# Shaping a nanobody against the toxin RelE

The nanobody in this study covered a patch of the bacterial addiction module toxin RelE where loops, strands and short helical segments meet. The patch offered a loop tyrosine to pack against, two histidines for hydrogen bonding and a negatively charged aspartate.

Target sequence: MSFKIIPTGHFKDQVRSLMRKYPRIRQDLRELDRILRENPYAGVSLGQHAHKLRLGSADMARGKRGGYRVITYVNDGAGKIRLLTIYAKPRKADISDAEIKYILEKEGML

Starting nanobody: DVQLQESGGGLVQAGGSLRLSCAASGSILSLTAVGWWRQAPGKEREFVARIINGRVTELADSVKGRFTISIDSAENTLALQMNRLKPEDTAVYYCFAWRGRQYWGQGTQVTVSS

The two are predicted to dock like this:
Amino acid sequence: MSFKIIPTGHFKDQVRSLMRKYPRIRQDLRELDRILRENPYAGVSLGQHAHKLRLGSADMARGKRGGYRVITYVNDGAGKIRLLTIYAKPRKADISDAEIKYILEKEGML
Amino acid sequence: DVQLQESGGGLVQAGGSLRLSCAASGSILSLTAVGWWRQAPGKEREFVARIINGRVTELADSVKGRFTISIDSAENTLALQMNRLKPEDTAVYYCFAWRGRQYWGQGTQVTVSS
């Protein structure tokens, strides 16, 4: 039985913003769905049930500098994965615990 | 299929300790995730602790500093060491594993008296 994948309001807002520059992001999100259905723990653990994974982009050049970063939140006992946020290539250091907590609070998950 | 069986539950006074064990039918190190959940009467099942890929440990905030999760590879068991127990820790404790799907044990009762 596969996990339910649930985008947050914040995640949806970020996709809309990215779509203006990267119109094939919807195609890329289908690959995200496949990855997470195969392994709900995909990516690097950030603690607090969160993971950061790299997602390739049809619109960006391949390589370490391209693609998106997706932050997930895994409730494995409930069979749910929440998509917290997405952004294009690292703009700064890794997402902080405070940023993750802010998103979770805004979504009513804390 | 993965079969999980908990043991070590029981009655303990507040401030005491218990150690839960979970035996797995296959190699526990081959499981993508293993952990513990608990359910108190009238409440939803809640996360306690997990180990992902045998390396990454996560604990619920309510048990940090009191509970420790570990794998004993020689005995092929998952353990939960529970120290400084509180009445609020009273629950049925379930062993959990993920390998392509969820697997659950039958649960073991932990009762902490005041």
């Amino acid at each position: 039985m596969s996990f339910k994948i649930i985008p947050t309001g914040h995640f949806k807002d970020q996709v809309r913003s990215l779509m203006r520059k990267y119109p094939r992001i919807r195609q890329d999100l289908r690959e995200l769905d496949r990855i997470l259905r195969e392994n709900p723990y995909a990516g690097v653990s950030l603690g607090q049930h969160a993971h950061k994974l790299r997602l390739g982009s049809a619109d960006m050049a391949r390589g370490k500098r391209g693609g998106y970063r997706v932050i997930t939140y895994v409730n494995d006992g409930a069979g749910k994965i929440r998509l917290l946020t997405i952004y294009a290539k690292p703009r700064k250091a890794d997402i902080s615990d405070a940023e993750i907590k802010y998103i979770l609070e805004k979504e009513g998950m804390l | 299929d993965v079969q999980l069986q908990e043991s070590g539950g029981g009655l303990v006074q507040a401030g005491g300790s218990l150690r839960l064990s979970c035996a797995a039918s296959g190699s526990i190190l081959s499981l993508t995730a293993v952990g513990w959940w608990r359910q108190a009467p009238g409440k939803e099942r809640e996360f306690v602790a997990r180990i992902i890929n045998g390396r990454v440990t996560e604990l619920a905030d309510s048990v940090k500093g009191r509970f420790t999760i570990s794998i004993d590879s020689a005995e092929n068991t998952l353990a939960l060491q529970m120290n400084r127990l509180k009445p609020e820790d009273t629950a049925v404790y379930y062993c959990f594993a993920w390998r392509g799907r969820q697997y659950w044990g039958q649960g073991t009762q932990v009762t902490v008296s005041s």

Residues are numbered sequentially along each chain, not by an antibody scheme. At the start, binder T32, A33, I52 and W98 gathered around target Y41, while binder W37, R50, F96 and Q102 met target D76. Binder F47, R50, V56 and E58 covered the target stretch from S45 to H49.

All structures were computed rather than measured, so every effect on binding is a prediction. Each design was built from and compared with the parent, meaning the best design up to that point.

## 1. T32Q/F96N

In the parent, T32 in CDR1 rested against target Y41, and F96 in CDR3 against target D76. Replacing both seemed to hurt predicted binding badly. The nanobody could not be placed reliably, leaving no new contacts to interpret. Losing the aromatic ring may have mattered, but either replacement could have been responsible.

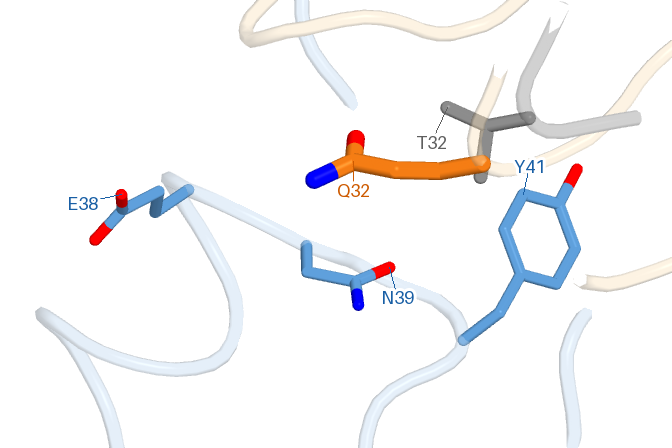
T32Q is shown with the old side chain in gray, the new one in orange and target E38, N39 and Y41 in blue. Only one of the repeated predictions is pictured each time, with dashes for its possible hydrogen bonds; a bond that most other predictions lack is treated as absent in the text.

## 2. W98I

The large ring of CDR3 residue W98 lay against target F3, P40 and Y41. With isoleucine there, computed binding was about level with the parent, which was kept. I98 held on to F3 and Y41 but lost P40. Meanwhile, binder R101 reached target M1, and binder Q102 gained hydrogen bonds to the backbone of target G77 and G79, perhaps compensating.

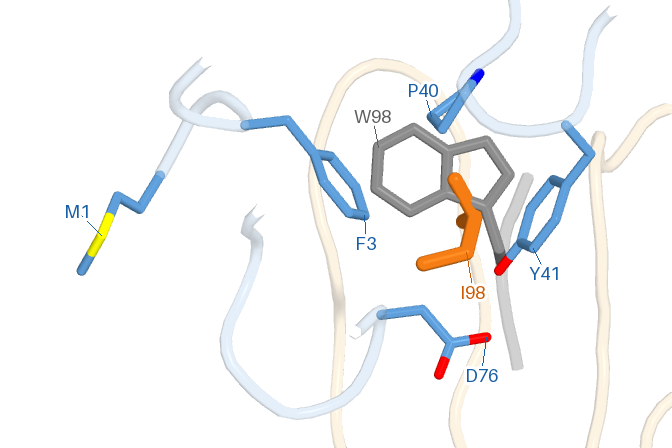
W98I is shown with target M1, F3, P40, Y41 and D76.

## 3. V56N

This replacement put a polar amide in place of CDR2 residue V56, which touched target S45. The prediction was essentially flat, and the parent stayed. N56 made no lasting contact, and binder W37 lost its packing on target D76. The valine's contact probably contributed little.

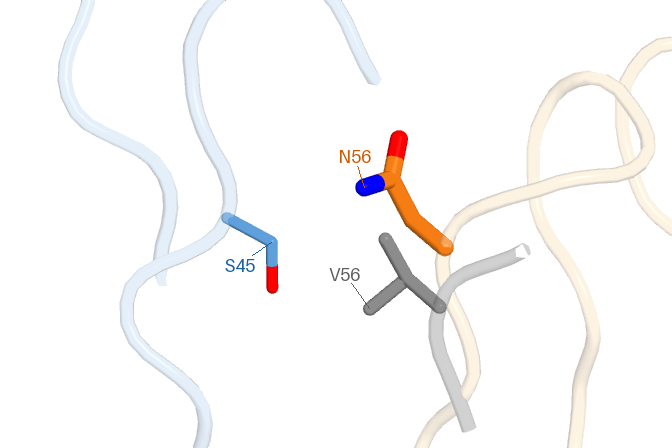
V56N is shown beside target S45.

## 4. T32S

Serine removed just a methyl group from binder T32, which leaned on target Y41. The predicted change in binding was a decrease. No dependable bound arrangement emerged, so it is only an inference that this position benefited from nonpolar bulk.

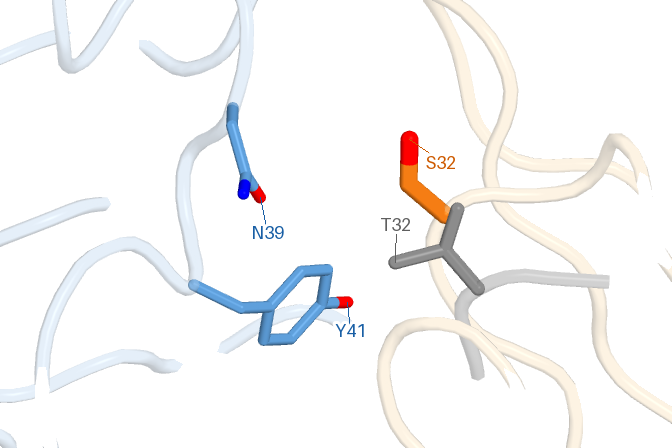
T32S is shown with target N39 and Y41.

## 5. T32I/I52E

The binder was changed at two residues that packed against target Y41: T32 became more hydrophobic, and I52 in CDR2 became acidic. What followed was a large predicted enhancement, and this design became the parent.

Both new side chains still touched Y41, and E52 added a hydrogen bond to target H51. Binder R50 gained packing on target Y41 and D76, binder N53 gained a hydrogen bond to target N39, and binder E58 lost its bond to target S45. Glutamate plausibly suited the site because its carbon stem could lie on the tyrosine while its carboxylate reached the histidine. This design alone could not divide the credit between the replacements.

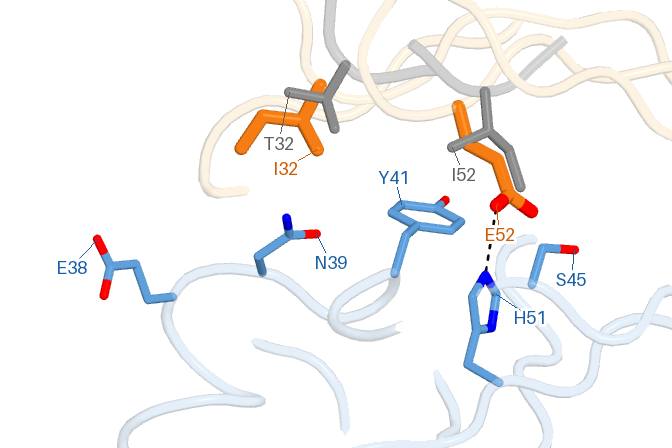
T32I/I52E is shown with target E38, N39, Y41, S45 and H51.

## 6. R50G/G100L

R50 in CDR2 formed a salt bridge with target D76, hydrogen-bonded to H49 and packed against Y41 and D76. G100 in CDR3 only grazed target M1 and S2. With both replaced, the modelled association deteriorated sharply, and no trustworthy placement was found. Removing the well-connected arginine was the likelier cause, although the leucine could also have interfered.

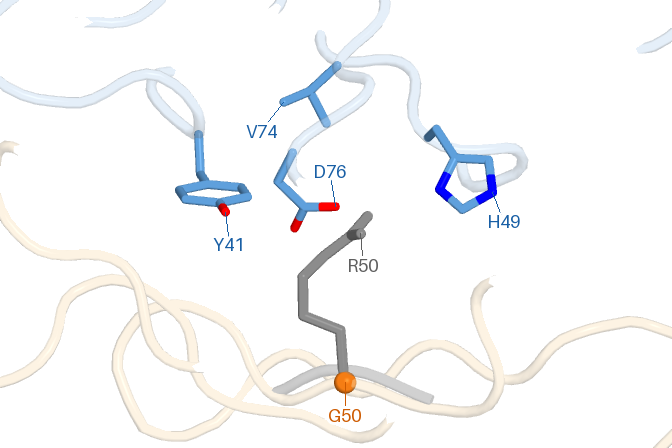
R50G is shown laid onto the parent's pose, with target Y41, H49, V74 and D76.

## 7. R50T

Here binder R50, the link between target H49 and D76, was replaced alone. Threonine appeared to do severe harm to predicted binding, and the model settled on no reliable complex. A short, neutral side chain presumably could neither span those residues nor pair with the aspartate's charge.

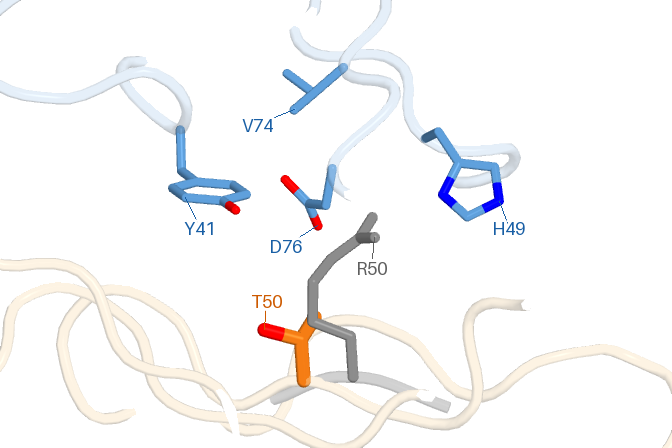
R50T is shown with target Y41, H49, V74 and D76.

## 8. E52T

Binder E52 lay against target Y41 and hydrogen-bonded to target H51. Computed against the parent, threonine was strongly negative for binding. T52 still touched Y41, but the H51 bond vanished, and binder I32 lost contact with Y41. Since isoleucine remained at position 32, the glutamate evidently mattered in its own right, probably through its reach to the histidine.

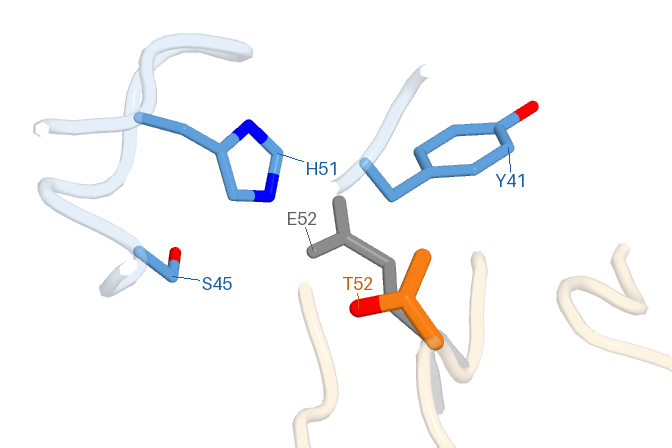
E52T is shown with target Y41, S45 and H51.

## 9. N53R/V56Y

Two CDR2 residues were enlarged: N53, which hydrogen-bonded to target N39 and the backbone of Y41, and V56, which by now only brushed target S45. Predicted binding went down. Y56 packed against S45, but R53 lost both hydrogen bonds and scarcely reached N39, while binder W98 lost contact with target E38. The added packing probably could not repay the loss of asparagine's short polar links.

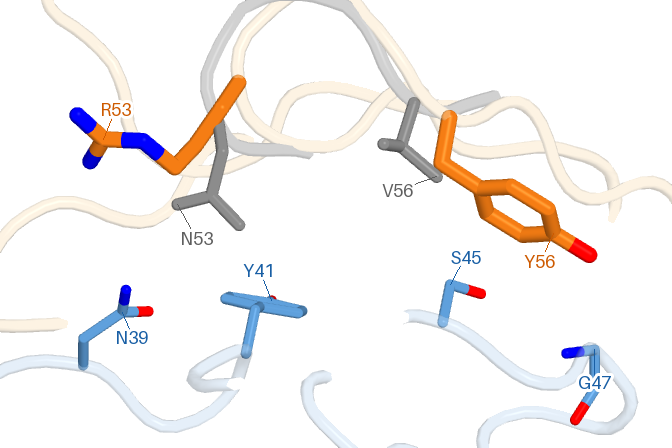
N53R/V56Y is shown with target N39, Y41, S45 and G47.

## 10. Q102N

Q102 in CDR3, which hydrogen-bonded to the backbone of target D76, was shortened by one carbon. The expected change in binding was negligible, and the parent was retained. N102 lost the bond and only skimmed target M1, D76 and G77, suggesting that the bond had been worth little.

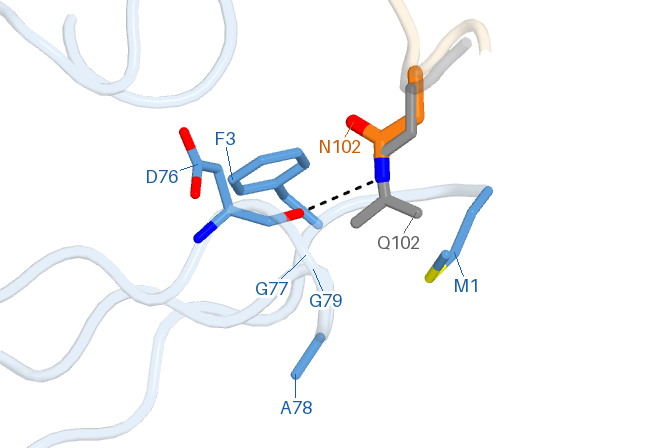
Q102N is shown with target M1, F3, D76, G77 and G79.

## 11. F96W/G100A

The binder gained bulk at F96, which sat against target D76, and at G100, which lightly touched target M1 and S2. A large predicted impairment followed. W96 contacted target Y41 as well as D76, while A100 hardly met S2. Binder W98 gained target S2 but lost E38, binder I32 lost target Y41, and binder W104 lost target G77. The larger ring may have displaced its neighbours, or alanine may have restricted the loop.

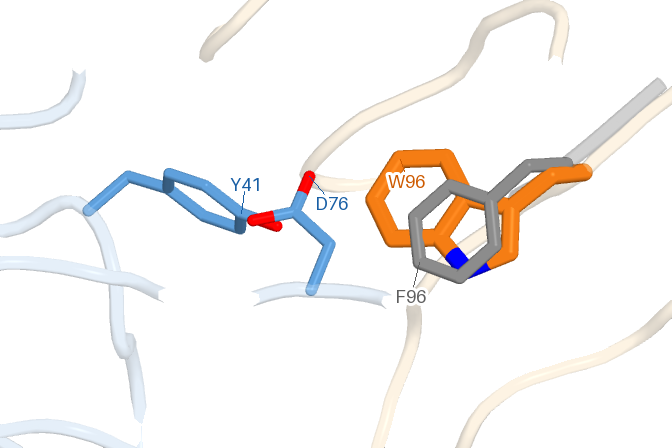
F96W is shown with target Y41 and D76.

## 12. A33M/R50Y

The small CDR1 residue A33 sat against target Y41, while binder R50 engaged target Y41, H49 and D76. With methionine and tyrosine in their places, the predicted association weakened greatly, and the binding position became uncertain. Losing the arginine could have sufficed, so methionine's own effect remained unknown.

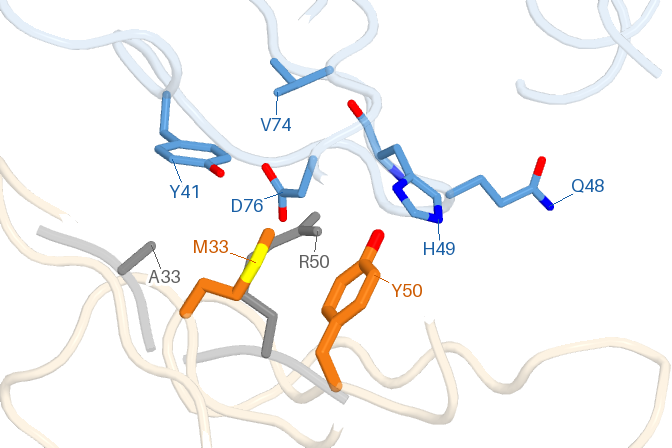
A33M/R50Y is shown with target Y41, Q48, H49, V74 and D76.

## 13. R50H/E58I

This design replaced binder R50, the salt-bridge partner of target D76, together with E58 in CDR2. In the parent, E58 lay along target G47, Q48 and H49, hydrogen-bonding to the backbone of the latter two and to the H49 side chain. The pair seemed very damaging to modelled binding, and no credible complex emerged. Histidine is shorter than arginine and mostly neutral, and isoleucine's side chain cannot hydrogen-bond, so both may have contributed.

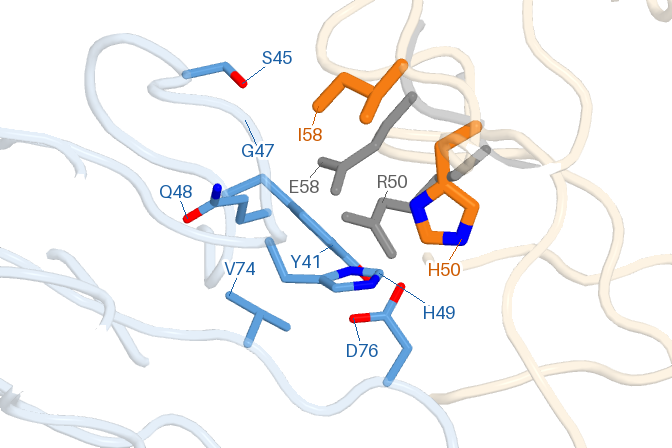
R50H/E58I is shown with target Y41, G47, Q48, H49 and D76.

## 14. E52I/E58G

Two binder glutamates were removed: E52, bonded to target H51, and E58, bonded to target Q48 and H49. Relative to the parent, the computed outcome was strongly negative. I52 kept only its packing on target Y41, and G58 had no stable contact. Binder I32 lost target Y41, R50 lost its packing on target D76, and N53 lost its bond to target N39. New contacts from binder T57 to target S45 and binder Q102 to target F3 apparently could not replace the polar network.

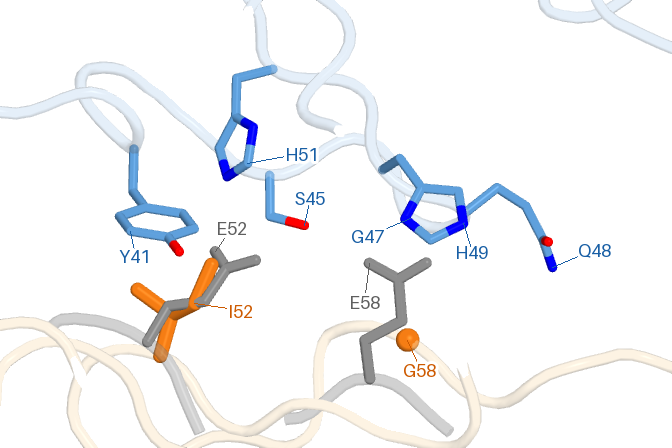
E52I/E58G is shown with target Y41, G47, Q48, H49 and H51.

## 15. E58K/R101L

The charge was reversed at binder E58, beside target G47 to H49, and removed from CDR3 residue R101, which touched target M1. The prediction was that binding fell.

L101 kept the M1 contact. K58 packed against target G47 and Q48 and hydrogen-bonded to S45, H51 and the G47 backbone, but no longer held H49. Binder F47, R50 and L59 gained contacts with target Q48, while binder I32 lost target Y41. The glutamate's original bonds may have suited this loop better, a reminder that new contacts need not mean a better design.

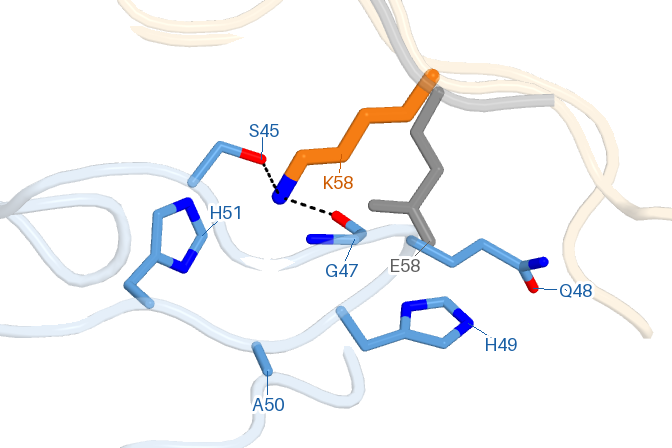
E58K is shown with target S45, G47, Q48, H49 and H51.

## 16. R101F

An aromatic ring replaced binder R101, which rested on target M1. There was no appreciable change in computed binding, and the parent stayed. F101 made the same contact. The charge here therefore seemed dispensable, pointing to E58K as the likelier problem in design 15.

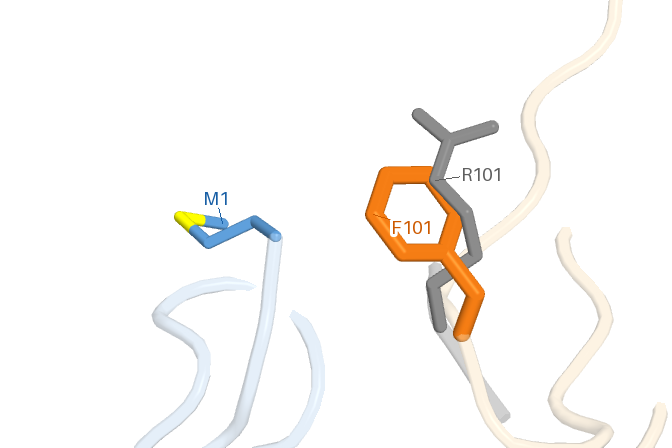
R101F is shown beside target M1.

## 17. W98L

Leucine replaced binder W98, which in this parent spread across target F3, E38, P40 and Y41. The result was a large impairment of predicted binding. L98 kept all but E38, and binder N53 lost its bond to the backbone of target Y41. Smaller size alone did not explain this, since isoleucine had been tolerated in design 2. Side-chain shape may have mattered, or this parent may have relied more on the tryptophan.

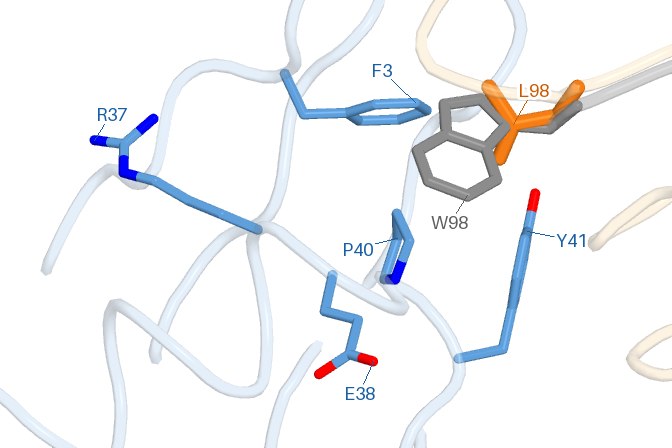
W98L is shown with target F3, R37, E38, P40 and Y41.

## 18. Q102Y

Tyrosine replaced binder Q102, whose amide bonded to the backbone of target D76. With this replacement, the modelled association improved, and the design became the parent.

Y102 packed against target F3, Y41, D76 and G79 and hydrogen-bonded to Y41. Binder W37 gained a hydrogen bond to target D76, and binder W98 gained one to the backbone of target E38. In exchange, binder I32 and W98 stopped packing on target Y41, and binder R50 on target D76, although the salt bridge remained. The ring probably filled space that neither glutamine nor asparagine could, with its hydroxyl supplying a polar anchor.

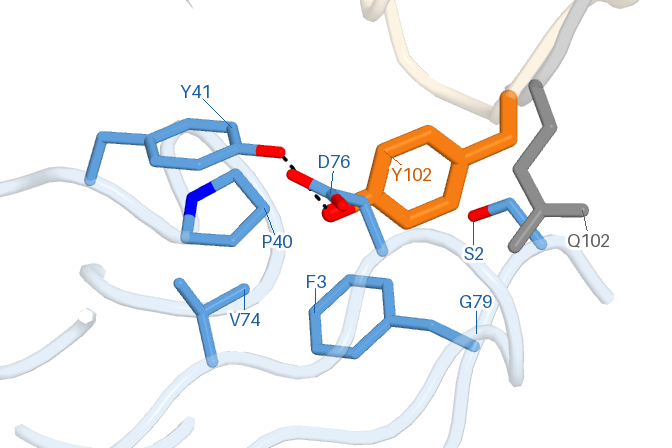
Q102Y is shown with target F3, P40, Y41, D76 and G79.

## 19. R50F

Binder R50 still touched target Y41, bonded to H49 and paired with D76. Phenylalanine in its place seemed to hurt predicted binding severely, leaving no well-defined complex. Bulk without charge or hydrogen-bond donors was apparently no substitute for arginine.

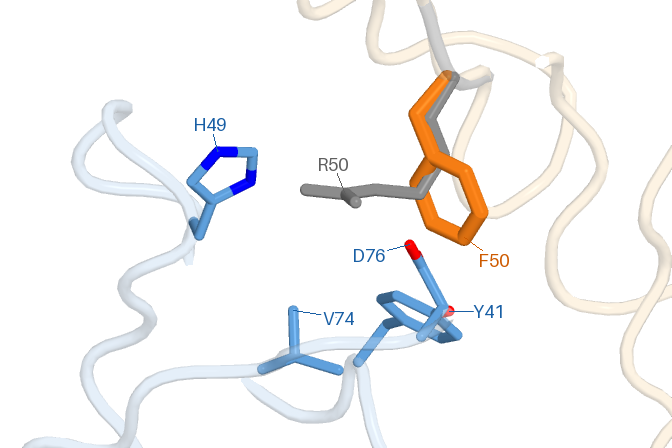
R50F is shown with target Y41, H49, V74 and D76.

## What this target wants from a binder

The best design overall was design 18, which carried T32I/I52E/Q102Y. Its predicted binding was far better than that of the start, and its interface was modelled with confidence.

Final nanobody: DVQLQESGGGLVQAGGSLRLSCAASGSILSLIAVGWWRQAPGKEREFVARIENGRVTELADSVKGRFTISIDSAENTLALQMNRLKPEDTAVYYCFAWRGRYYWGQGTQVTVSS

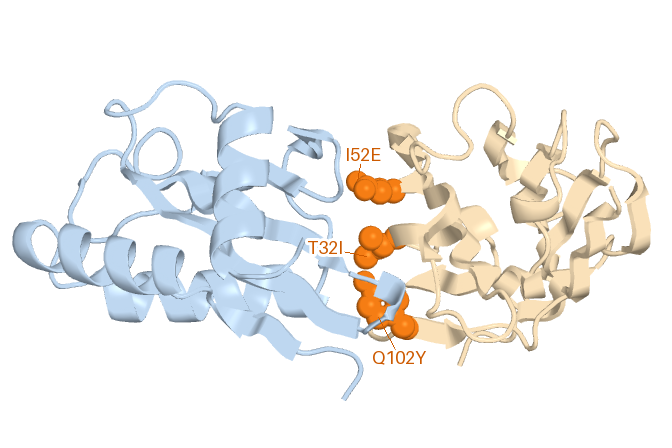
The whole final complex is shown with the target in pale blue, the binder in pale orange and the T32I/I52E/Q102Y side chains as orange spheres.

The predictions favored a polar network in CDR2, above all an arginine at binder position 50 linking target H49 and D76. Every design lacking it fared far worse. They also favored glutamate at 52 to reach target H51. Glutamate at 58, along target G47 to H49, and asparagine at 53, beside target N39, looked worth keeping, although that evidence came from paired replacements.

Around this network, the models favored aromatic side chains: tyrosine at 102 against target F3, Y41 and D76, tryptophan at 98 over target F3, E38 and P40, and, less certainly, phenylalanine at 96. Binder I32 ended up against target N39, but its own benefit was never isolated. Binder A33 and framework residues W37, F47 and W104 completed the interface without being tested individually.

The predictions argued against shortening binder residue 52, placing serine at 32 or leucine at 98, and probably against removing the acid at 58 or resizing the side chain at 96. Positions 56 and 101 looked more forgiving, as each accepted a very different side chain with little change in predicted binding.